# Substitutions in a minibinder against a probable nicotinate-nucleotide adenylyltransferase

A glutamate stands out among the leucines on one face of this probable nicotinate-nucleotide adenylyltransferase, placing a negative charge beside a greasy patch. A 64-residue minibinder meets that face with two helices and the loop between them. All structures and outcomes here come from a computer model, so they are plausible predictions that no experiment has checked.

Target sequence: MVQKTQQTPDSPSSFKELHPSSIPSNEEGGLKVGIFGGSFDPIHNGHIALAKAFLIEKELDEVWFMVSPQNPFKVNQRLLDDHLRLEMVRLAILDEPHFKASDYEFHLSKPSYTWNTLQHLKHDFPHHTFTLLVGGDNWKAFNHWYHAEDIITHYHIVVYPRRDHTPSSSLLPKNVSILQTPLIDISSTAIRERVKQGEPITGWVPSRIENAILQYYK

Starting binder, the initial running best: MTKEEKKEAFQKFVNEMMAYRIKNGIDPKDLGGGIYQKLYDEFMSNPDETIEDIVKKFKKIRDK

Predicted complex (target, then binder):
């Protein structure tokens, strides 16, 4: 899971110009939506398993795979092109009717701060409720996020365990809970390394995108 | 054709079209976002539509 940049820049972009969401609208009368943000570089079967657990455990109507755009202020970012990552997410979830791929953050000011994304989502979808899925590593740094206290005050946060960052339930704020899922042992970094070494990735990624991943990360 | 068989046929179509796009350097944004999802929904919901019909629709988009 690639961390989003959460620190305040010196020159924020305007919030007045919102782009239409590319996510198809469902029926009127608000949905319970889970936000699974990430770079997905690439998306893998661990992400799919987490999203399924998130959907079921929190009784969500949909899970939105919110693809993070490249951060233009990072000079050494080695992230695959935004649209290639988005295509792979779309294909990975093609037959998952409760999952949506989203380029919503592509149309917002950069860098992508989660608080700004949530505020725009509330404006565009005032009847939806949003729950945020966050990895244990990102949760450990959460108090440094832009408007972190506002996020916790207005939104539920669900934390999933990571290899190095298993959260303790004894000190969680009231709006924060831990996803009951086994530790996911698949990572995008490991997949990229296997591809560079010519090692197989079958079973690590959805089969529909396996050939694309082999080409993009070789 | 069973539902499972239709899904397998569509997967083969996706694999072939992605291989073509990659080989020819075609950016997925030039095909329009969600084209595979739109075609999938049409294919799975329409019992009279064949995979050949889906291929023809895709080729019209690709060849523009």
């Amino acid at each position: 899971m690639v961390q989003k940049t959460q620190q305040t820049p010196d020159s924020p972009s305007s919030f007045k110009e919102l782009h239409p969401s590319s996510i198809p609208s469902n029926e009127e009368g608000g949905l319970k939506v889970g936000i699974f943000g990430g770079s997905f570089d690439p998306i893998h079967n661990g992400h799919i398993a987490l999203a399924k657990a998130f959907l079921i455990e929190k009784e969500l109507d949909e899970v939105w795979f919110m693809v993070s755009p490249q951060n233009p202020f990072k000079v050494n970012q080695r992230l695959l092109d935004d649209h290639l990552r988005l295509e792979m997410v779309r294909l990975a979830i093609l037959d998952e009717p409760h999952f949506k791929a989203s380029d919503y953050e592509f149309h917002l000011s950069k860098p992508s701060y989660t608080w700004n994304t949530l505020q725009h989502l509330k404006h565009d979808f005032p009847h939806h409720t949003f729950t945020l899925l966050v990895g244990g590593d990102n949760w450990k740094a959460f108090n440094h996020w832009y408007h972190a206290e506002d996020i916790i005050t207005h939104y539920h946060i669900v934390v999933y365990p990571r290899r190095d960052h298993t959260p303790s339930s004894s000190l969680l704020p009231k709006n924060v809970s831990i996803l009951q899922t086994p530790l996911i042992d698949i990572s995008s970094t490991a997949i990229r390394e296997r591809v560079k070494q010519g090692e197989p990735i079958t079973g690590w990624v959805p089969s529909r995108i396996e050939n694309a991943i082999l080409q993009y990360y070789k | 054709m069973t539902k499972e068989e239709k899904k397998e046929a569509f997967q083969k179509f996706v694999n072939e079209m992605m291989a073509y796009r990659i080989k020819n350097g075609i950016d997925p944004k030039d095909l329009g976002g969600g084209i595979y999802q739109k075609l999938y929904d049409e294919f799975m919901s329409n019992p009279d539509e064949t995979i050949e019909d889906i291929v023809k629709k895709f080729k019209k988009i690709r060849d523009k």

## Round 1: R21L and D27F

Can hydrophobic residues replace two binder charges? Arg21 forms a salt bridge with target Glu87 and a hydrogen bond to target Tyr216, while Asp27 lies near the similarly charged target Asp81.

The result is a large predicted loss, with no reliable binding pose. Losing the salt bridge may outweigh any relief of repulsion.

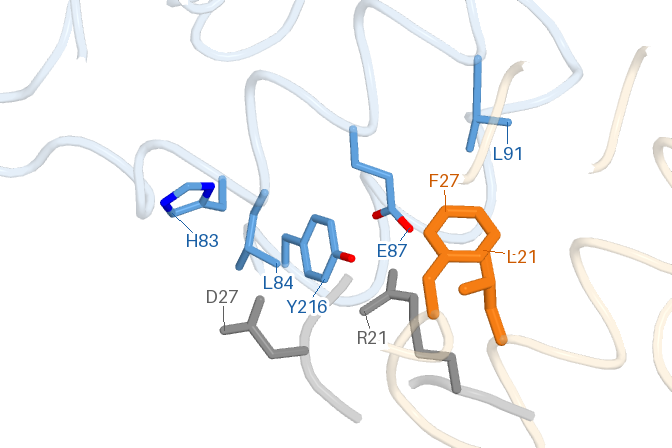
R21L and D27F, with old side chains gray and new ones orange, near target Leu84, Glu87 and Tyr216 in blue. Throughout, dashed lines are the polar contacts of just the one model drawn; a bond that most other predictions lack is treated as absent in the text.

## Round 2: R21M

Could methionine, long and flexible but uncharged, stand in for Arg21 opposite target Glu87?

Predicted affinity decreases sharply, and the binder's placement becomes uncertain. Length alone apparently cannot replace arginine's polar contacts.

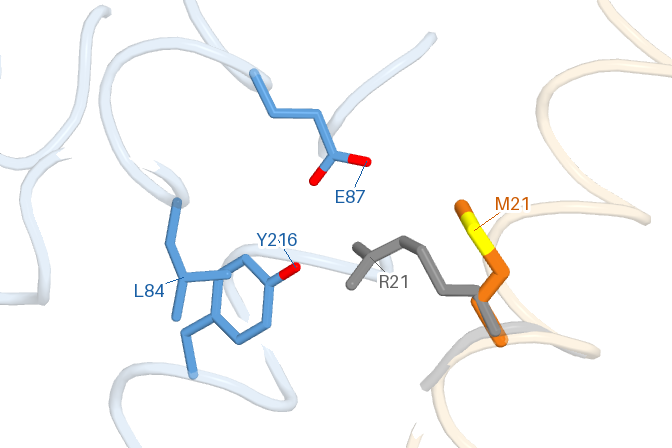
R21M beside target Leu84, Glu87 and Tyr216.

## Round 3: R21K

What about lysine, which keeps a positive charge facing target Glu87?

It too is predicted to destabilize the complex greatly. Arginine's longer reach and forked guanidinium group probably allow hydrogen bonds that a single amine cannot reproduce.

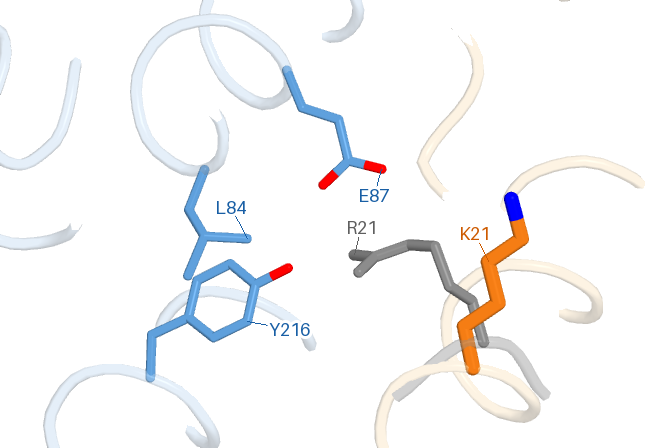
R21K with target Glu87 and Tyr216.

## Round 4: P28N

Binder Pro28 rests against target Leu84 and Glu87. How does asparagine fare in this loop position?

Predicted binding is reduced, and no clear pose emerges. Proline likely supplies both a nonpolar surface and a stiffer backbone.

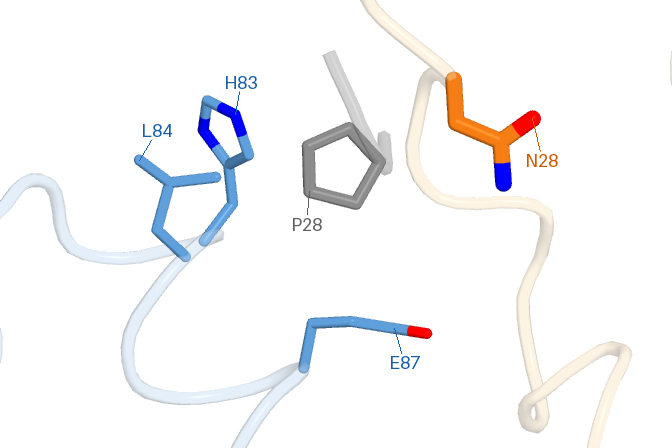
P28N near target His83, Leu84 and Glu87.

## Round 5: Q37L

On the binder's second helix, Gln37 leans on target Leu94 and hydrogen-bonds to its backbone. Would leucine suit that neighbor?

A large predicted loss follows. Leucine offers hydrophobic contact but cannot make the hydrogen bond, which may help position the helix.

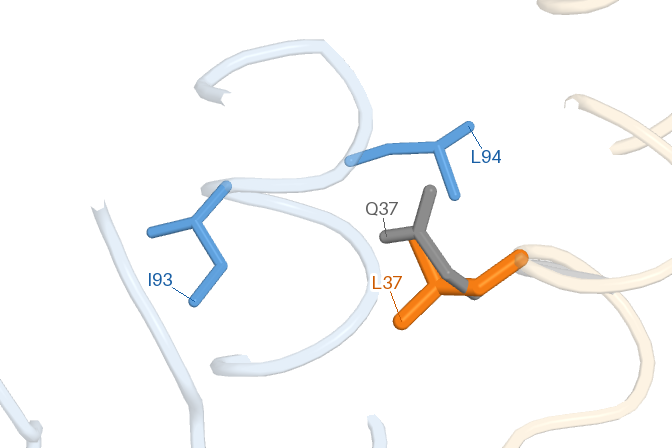
Q37L beside target Ile93 and Leu94.

## Round 6: Q11W and Q37I

What if tryptophan and isoleucine replace two binder glutamines? Gln11 lies against target Arg208 and hydrogen-bonds to it, while Gln37 holds the backbone of target Leu94.

Predicted affinity decreases, leaving no dependable pose. Either missing hydrogen bond could be responsible.

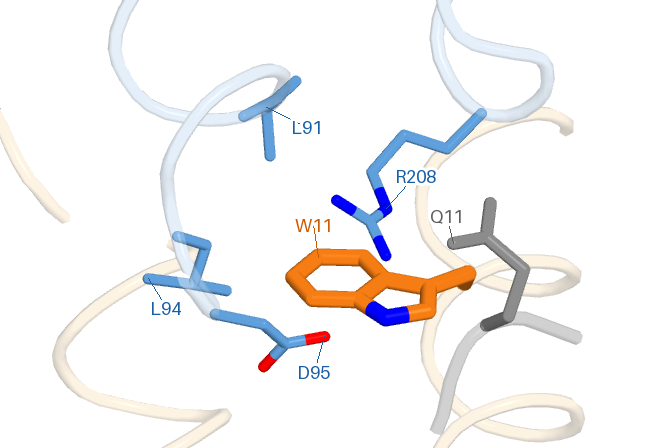
Q11W with target Leu91, Leu94 and Arg208.

## Round 7: K29Q

In the binder's loop, Lys29 contacts target His83. Can neutral glutamine take its place?

Predicted binding is greatly reduced. The positive charge may complement nearby acidic target residues, though the contacts alone do not explain so large an effect.

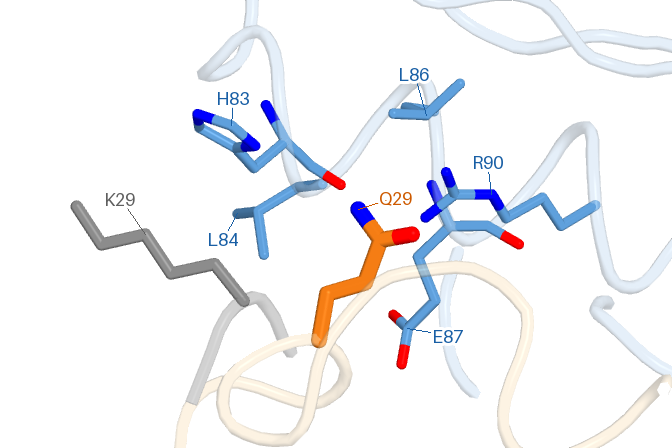
K29Q near target His83, Glu87 and Arg90.

## Round 8: F10I and R21M

What happens when isoleucine replaces binder Phe10, which covers target Leu94, and methionine replaces the salt-bridging Arg21?

The pair is predicted to destabilize the complex severely. R21M does that alone, so little can be inferred about Phe10.

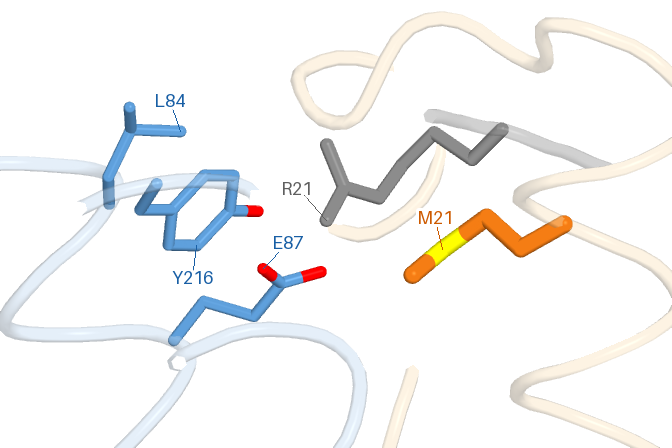
R21M opposite target Leu84, Glu87 and Tyr216.

## Round 9: Y36V

Tyr36, on the binder's second helix, presses against target Leu91. How does the much smaller valine compare?

Predicted affinity increases, and Y36V joins the running best. Val36 only grazes target Leu91 and Leu94, so the benefit may come from removing a bulky ring that hinders the helix's fit.

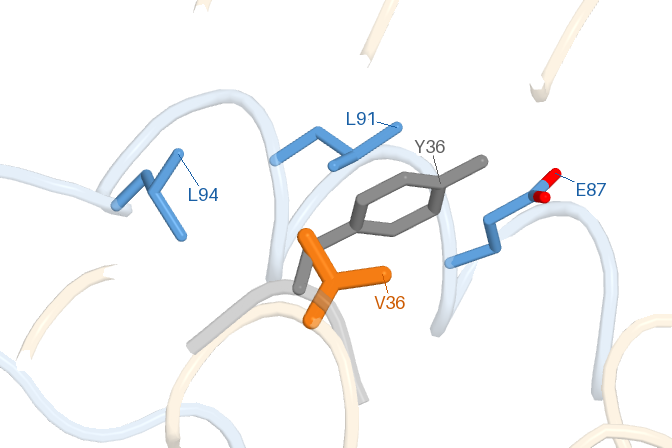
Y36V with target Glu87, Leu91 and Leu94.

## Round 10: R21L and K29N

With Val36 in place, can the binder trade Arg21, paired with target Glu87, and Lys29, against target His83, for neutral residues?

The answer is a large predicted loss. This agrees with the single substitutions at both positions, although their shares cannot be separated.

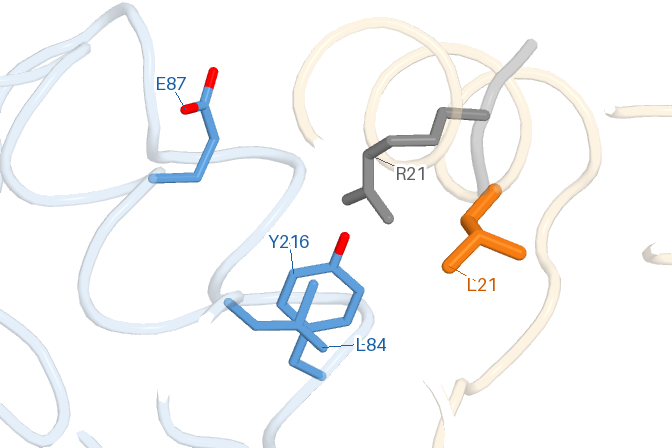
R21L near target Leu84, Glu87 and Tyr216.

## Round 11: G34Y

Gly34 in the binder's loop just brushes target Arg90. What does a tyrosine ring do here?

Predicted affinity decreases steeply, and the model cannot place the binder with confidence. The ring may lack room, or the loop may need backbone angles that favor glycine.

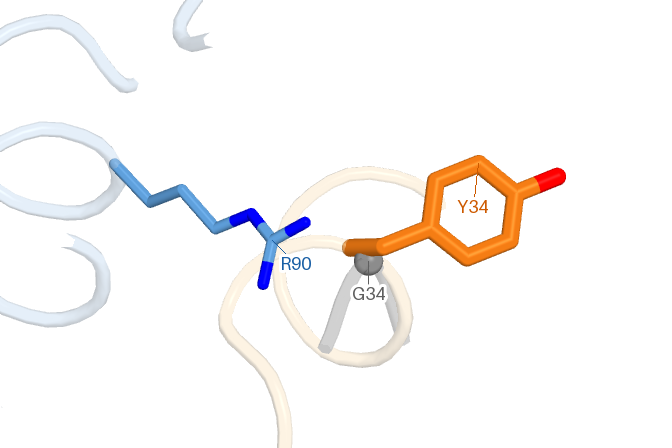
G34Y beside target Arg90.

## Round 12: Q11Y and Y40A

Binder Gln11 hydrogen-bonds to target Arg208, and binder Tyr40 lies across target Leu94 and Asp95. What if the first gains a ring and the second loses one?

Predicted binding is much reduced. Alanine probably uncovers Leu94, while tyrosine may crowd Arg208, but neither effect is isolated.

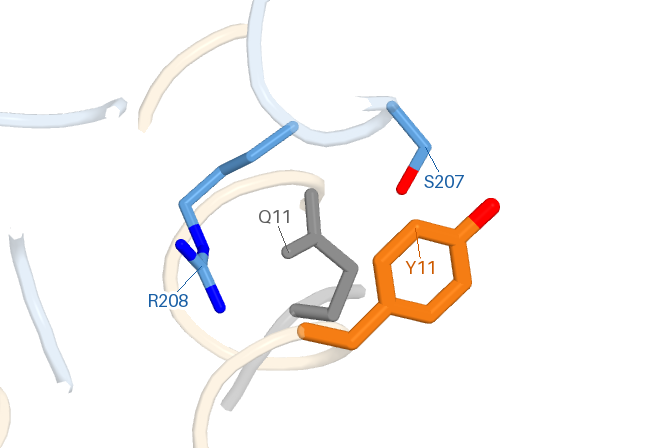
Q11Y near target Ser207 and Arg208.

## Round 13: Q11E and R21L

Can the binder swap one charge pair for another? Glutamate replaces Gln11 beside target Arg208, while leucine removes Arg21's bridge to target Glu87.

The combination brings a large predicted loss. Removing Arg21 could account for it, leaving glutamate's own effect unknown.

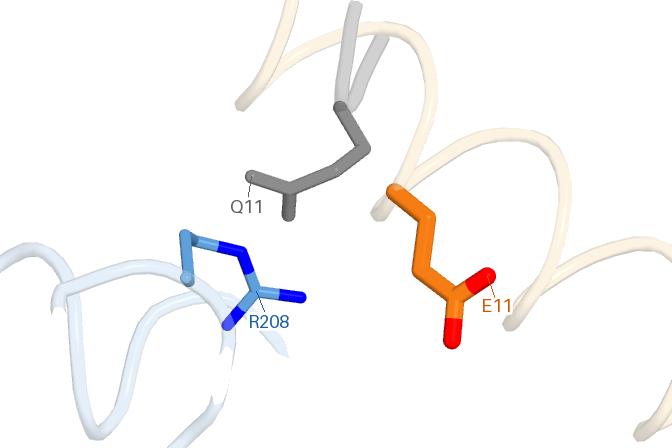
Q11E beside target Arg208.

## Round 14: Q11T

How does a short threonine compare with Gln11 and its hydrogen bond to target Arg208?

It is predicted to stabilize the complex, and Q11T is carried forward. Thr11 still contacts Arg208, without the hydrogen bond. Binder Asn15 now bonds to the backbone of target Ser207 and touches Arg208, while binder Ile22 reaches target Ala212. The smaller side chain may let the first helix settle closer.

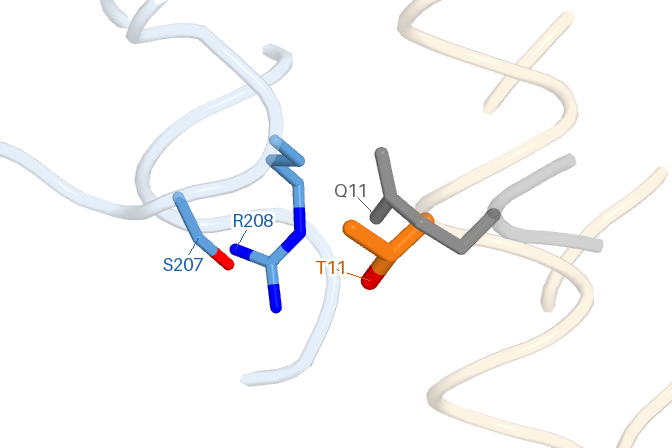
Q11T with target Ser207 and Arg208.

## Round 15: G33P

Binder Gly33 makes only glancing contact with target Arg90. What comes of putting rigid proline at this flexible loop position?

Predicted binding is improved, so the running best takes on G33P. Pro33 has no lasting target contact, but binder Pro28 regains contact with target Glu87. Proline plausibly steadies the loop in its bound shape.

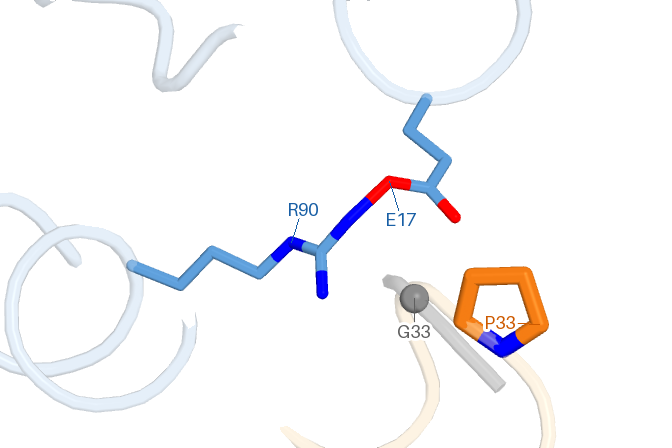
G33P with target Glu17 and Arg90.

## Round 16: R21H and P28R

Could the binder's arginine move into the loop, with histidine left behind? Arg21 pairs with target Glu87, and Pro28 now nestles against target His83, Leu84 and Glu87.

Predicted affinity decreases greatly, with no trustworthy pose. Histidine is short and mostly neutral, and the new arginine probably replaces neither the bridge nor proline's shape.

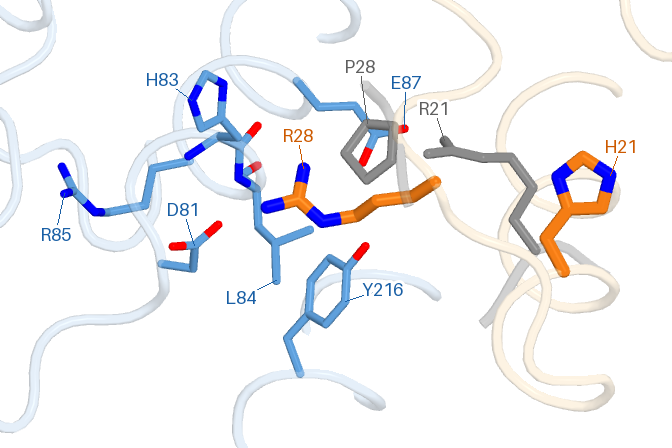
R21H and P28R near target His83, Leu84, Glu87 and Tyr216.

## Round 17: D27L and G32P

Neither Asp27 nor Gly32 in the binder's loop keeps a consistent hold on the target. Do leucine and proline change anything?

They give a large predicted gain, and both enter the running best. Leu27 lightly touches target Leu84, Pro32 makes no persistent contact, and binder Lys29 loses its contact with target His83. Such changes hardly explain the gain. A stiffer loop or one less negative charge near target Asp81 may help, but neither substitution is tested alone.

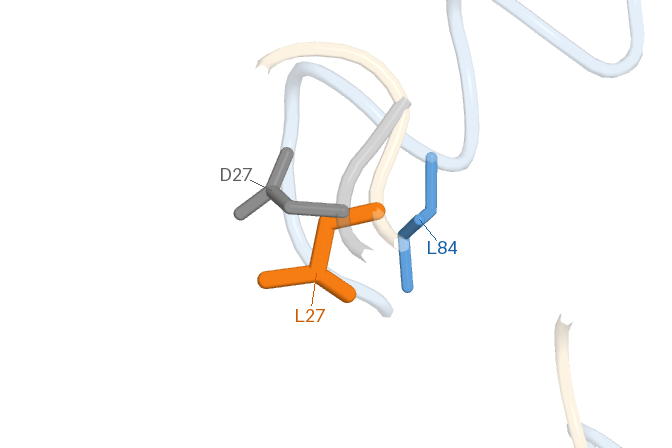
D27L beside target Leu84.

## The design with Q11T, D27L, G32P, G33P and Y36V

These substitutions make up the best design overall, with a confidently modelled interface and predicted binding greatly improved over the start.

Final sequence: MTKEEKKEAFTKFVNEMMAYRIKNGILPKDLPPGIVQKLYDEFMSNPDETIEDIVKKFKKIRDK

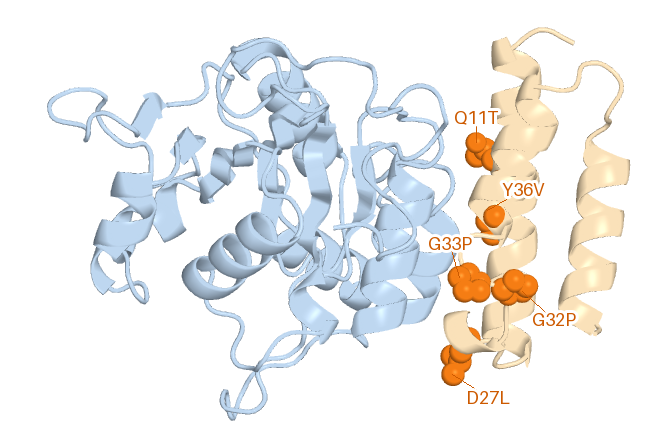
The whole complex, target pale blue and binder pale orange, with Q11T, D27L, G32P, G33P and Y36V as orange spheres.

## What this target wants from a binder

The predictions most consistently favor arginine at binder position 21, paired with target Glu87. Every variant without it shows a large predicted loss, even with lysine.

At target Leu91 and Leu94, they favor compact valine at binder position 36 and a glutamine at 37 that bonds to the backbone. Binder Phe10, Val14, Met18 and Tyr40 complete the hydrophobic cover, and Ile22 meets target Ala212, Gln215 and Tyr216, though none of these is varied alone. Near target Arg208, a small threonine is favored at binder position 11, with Asn15 bonding to the backbone of target Ser207 and Asn211.

In the binder's loop, the predictions favor keeping Pro28, Lys29 and Gly34, and adding Pro33 and the Leu27 and Pro32 pair, which suggests that loop shape matters alongside direct contact. They argue against replacing Arg21, neutralizing Lys29, adding bulk at position 34, or trading Gln37's hydrogen bond for a purely hydrophobic side chain.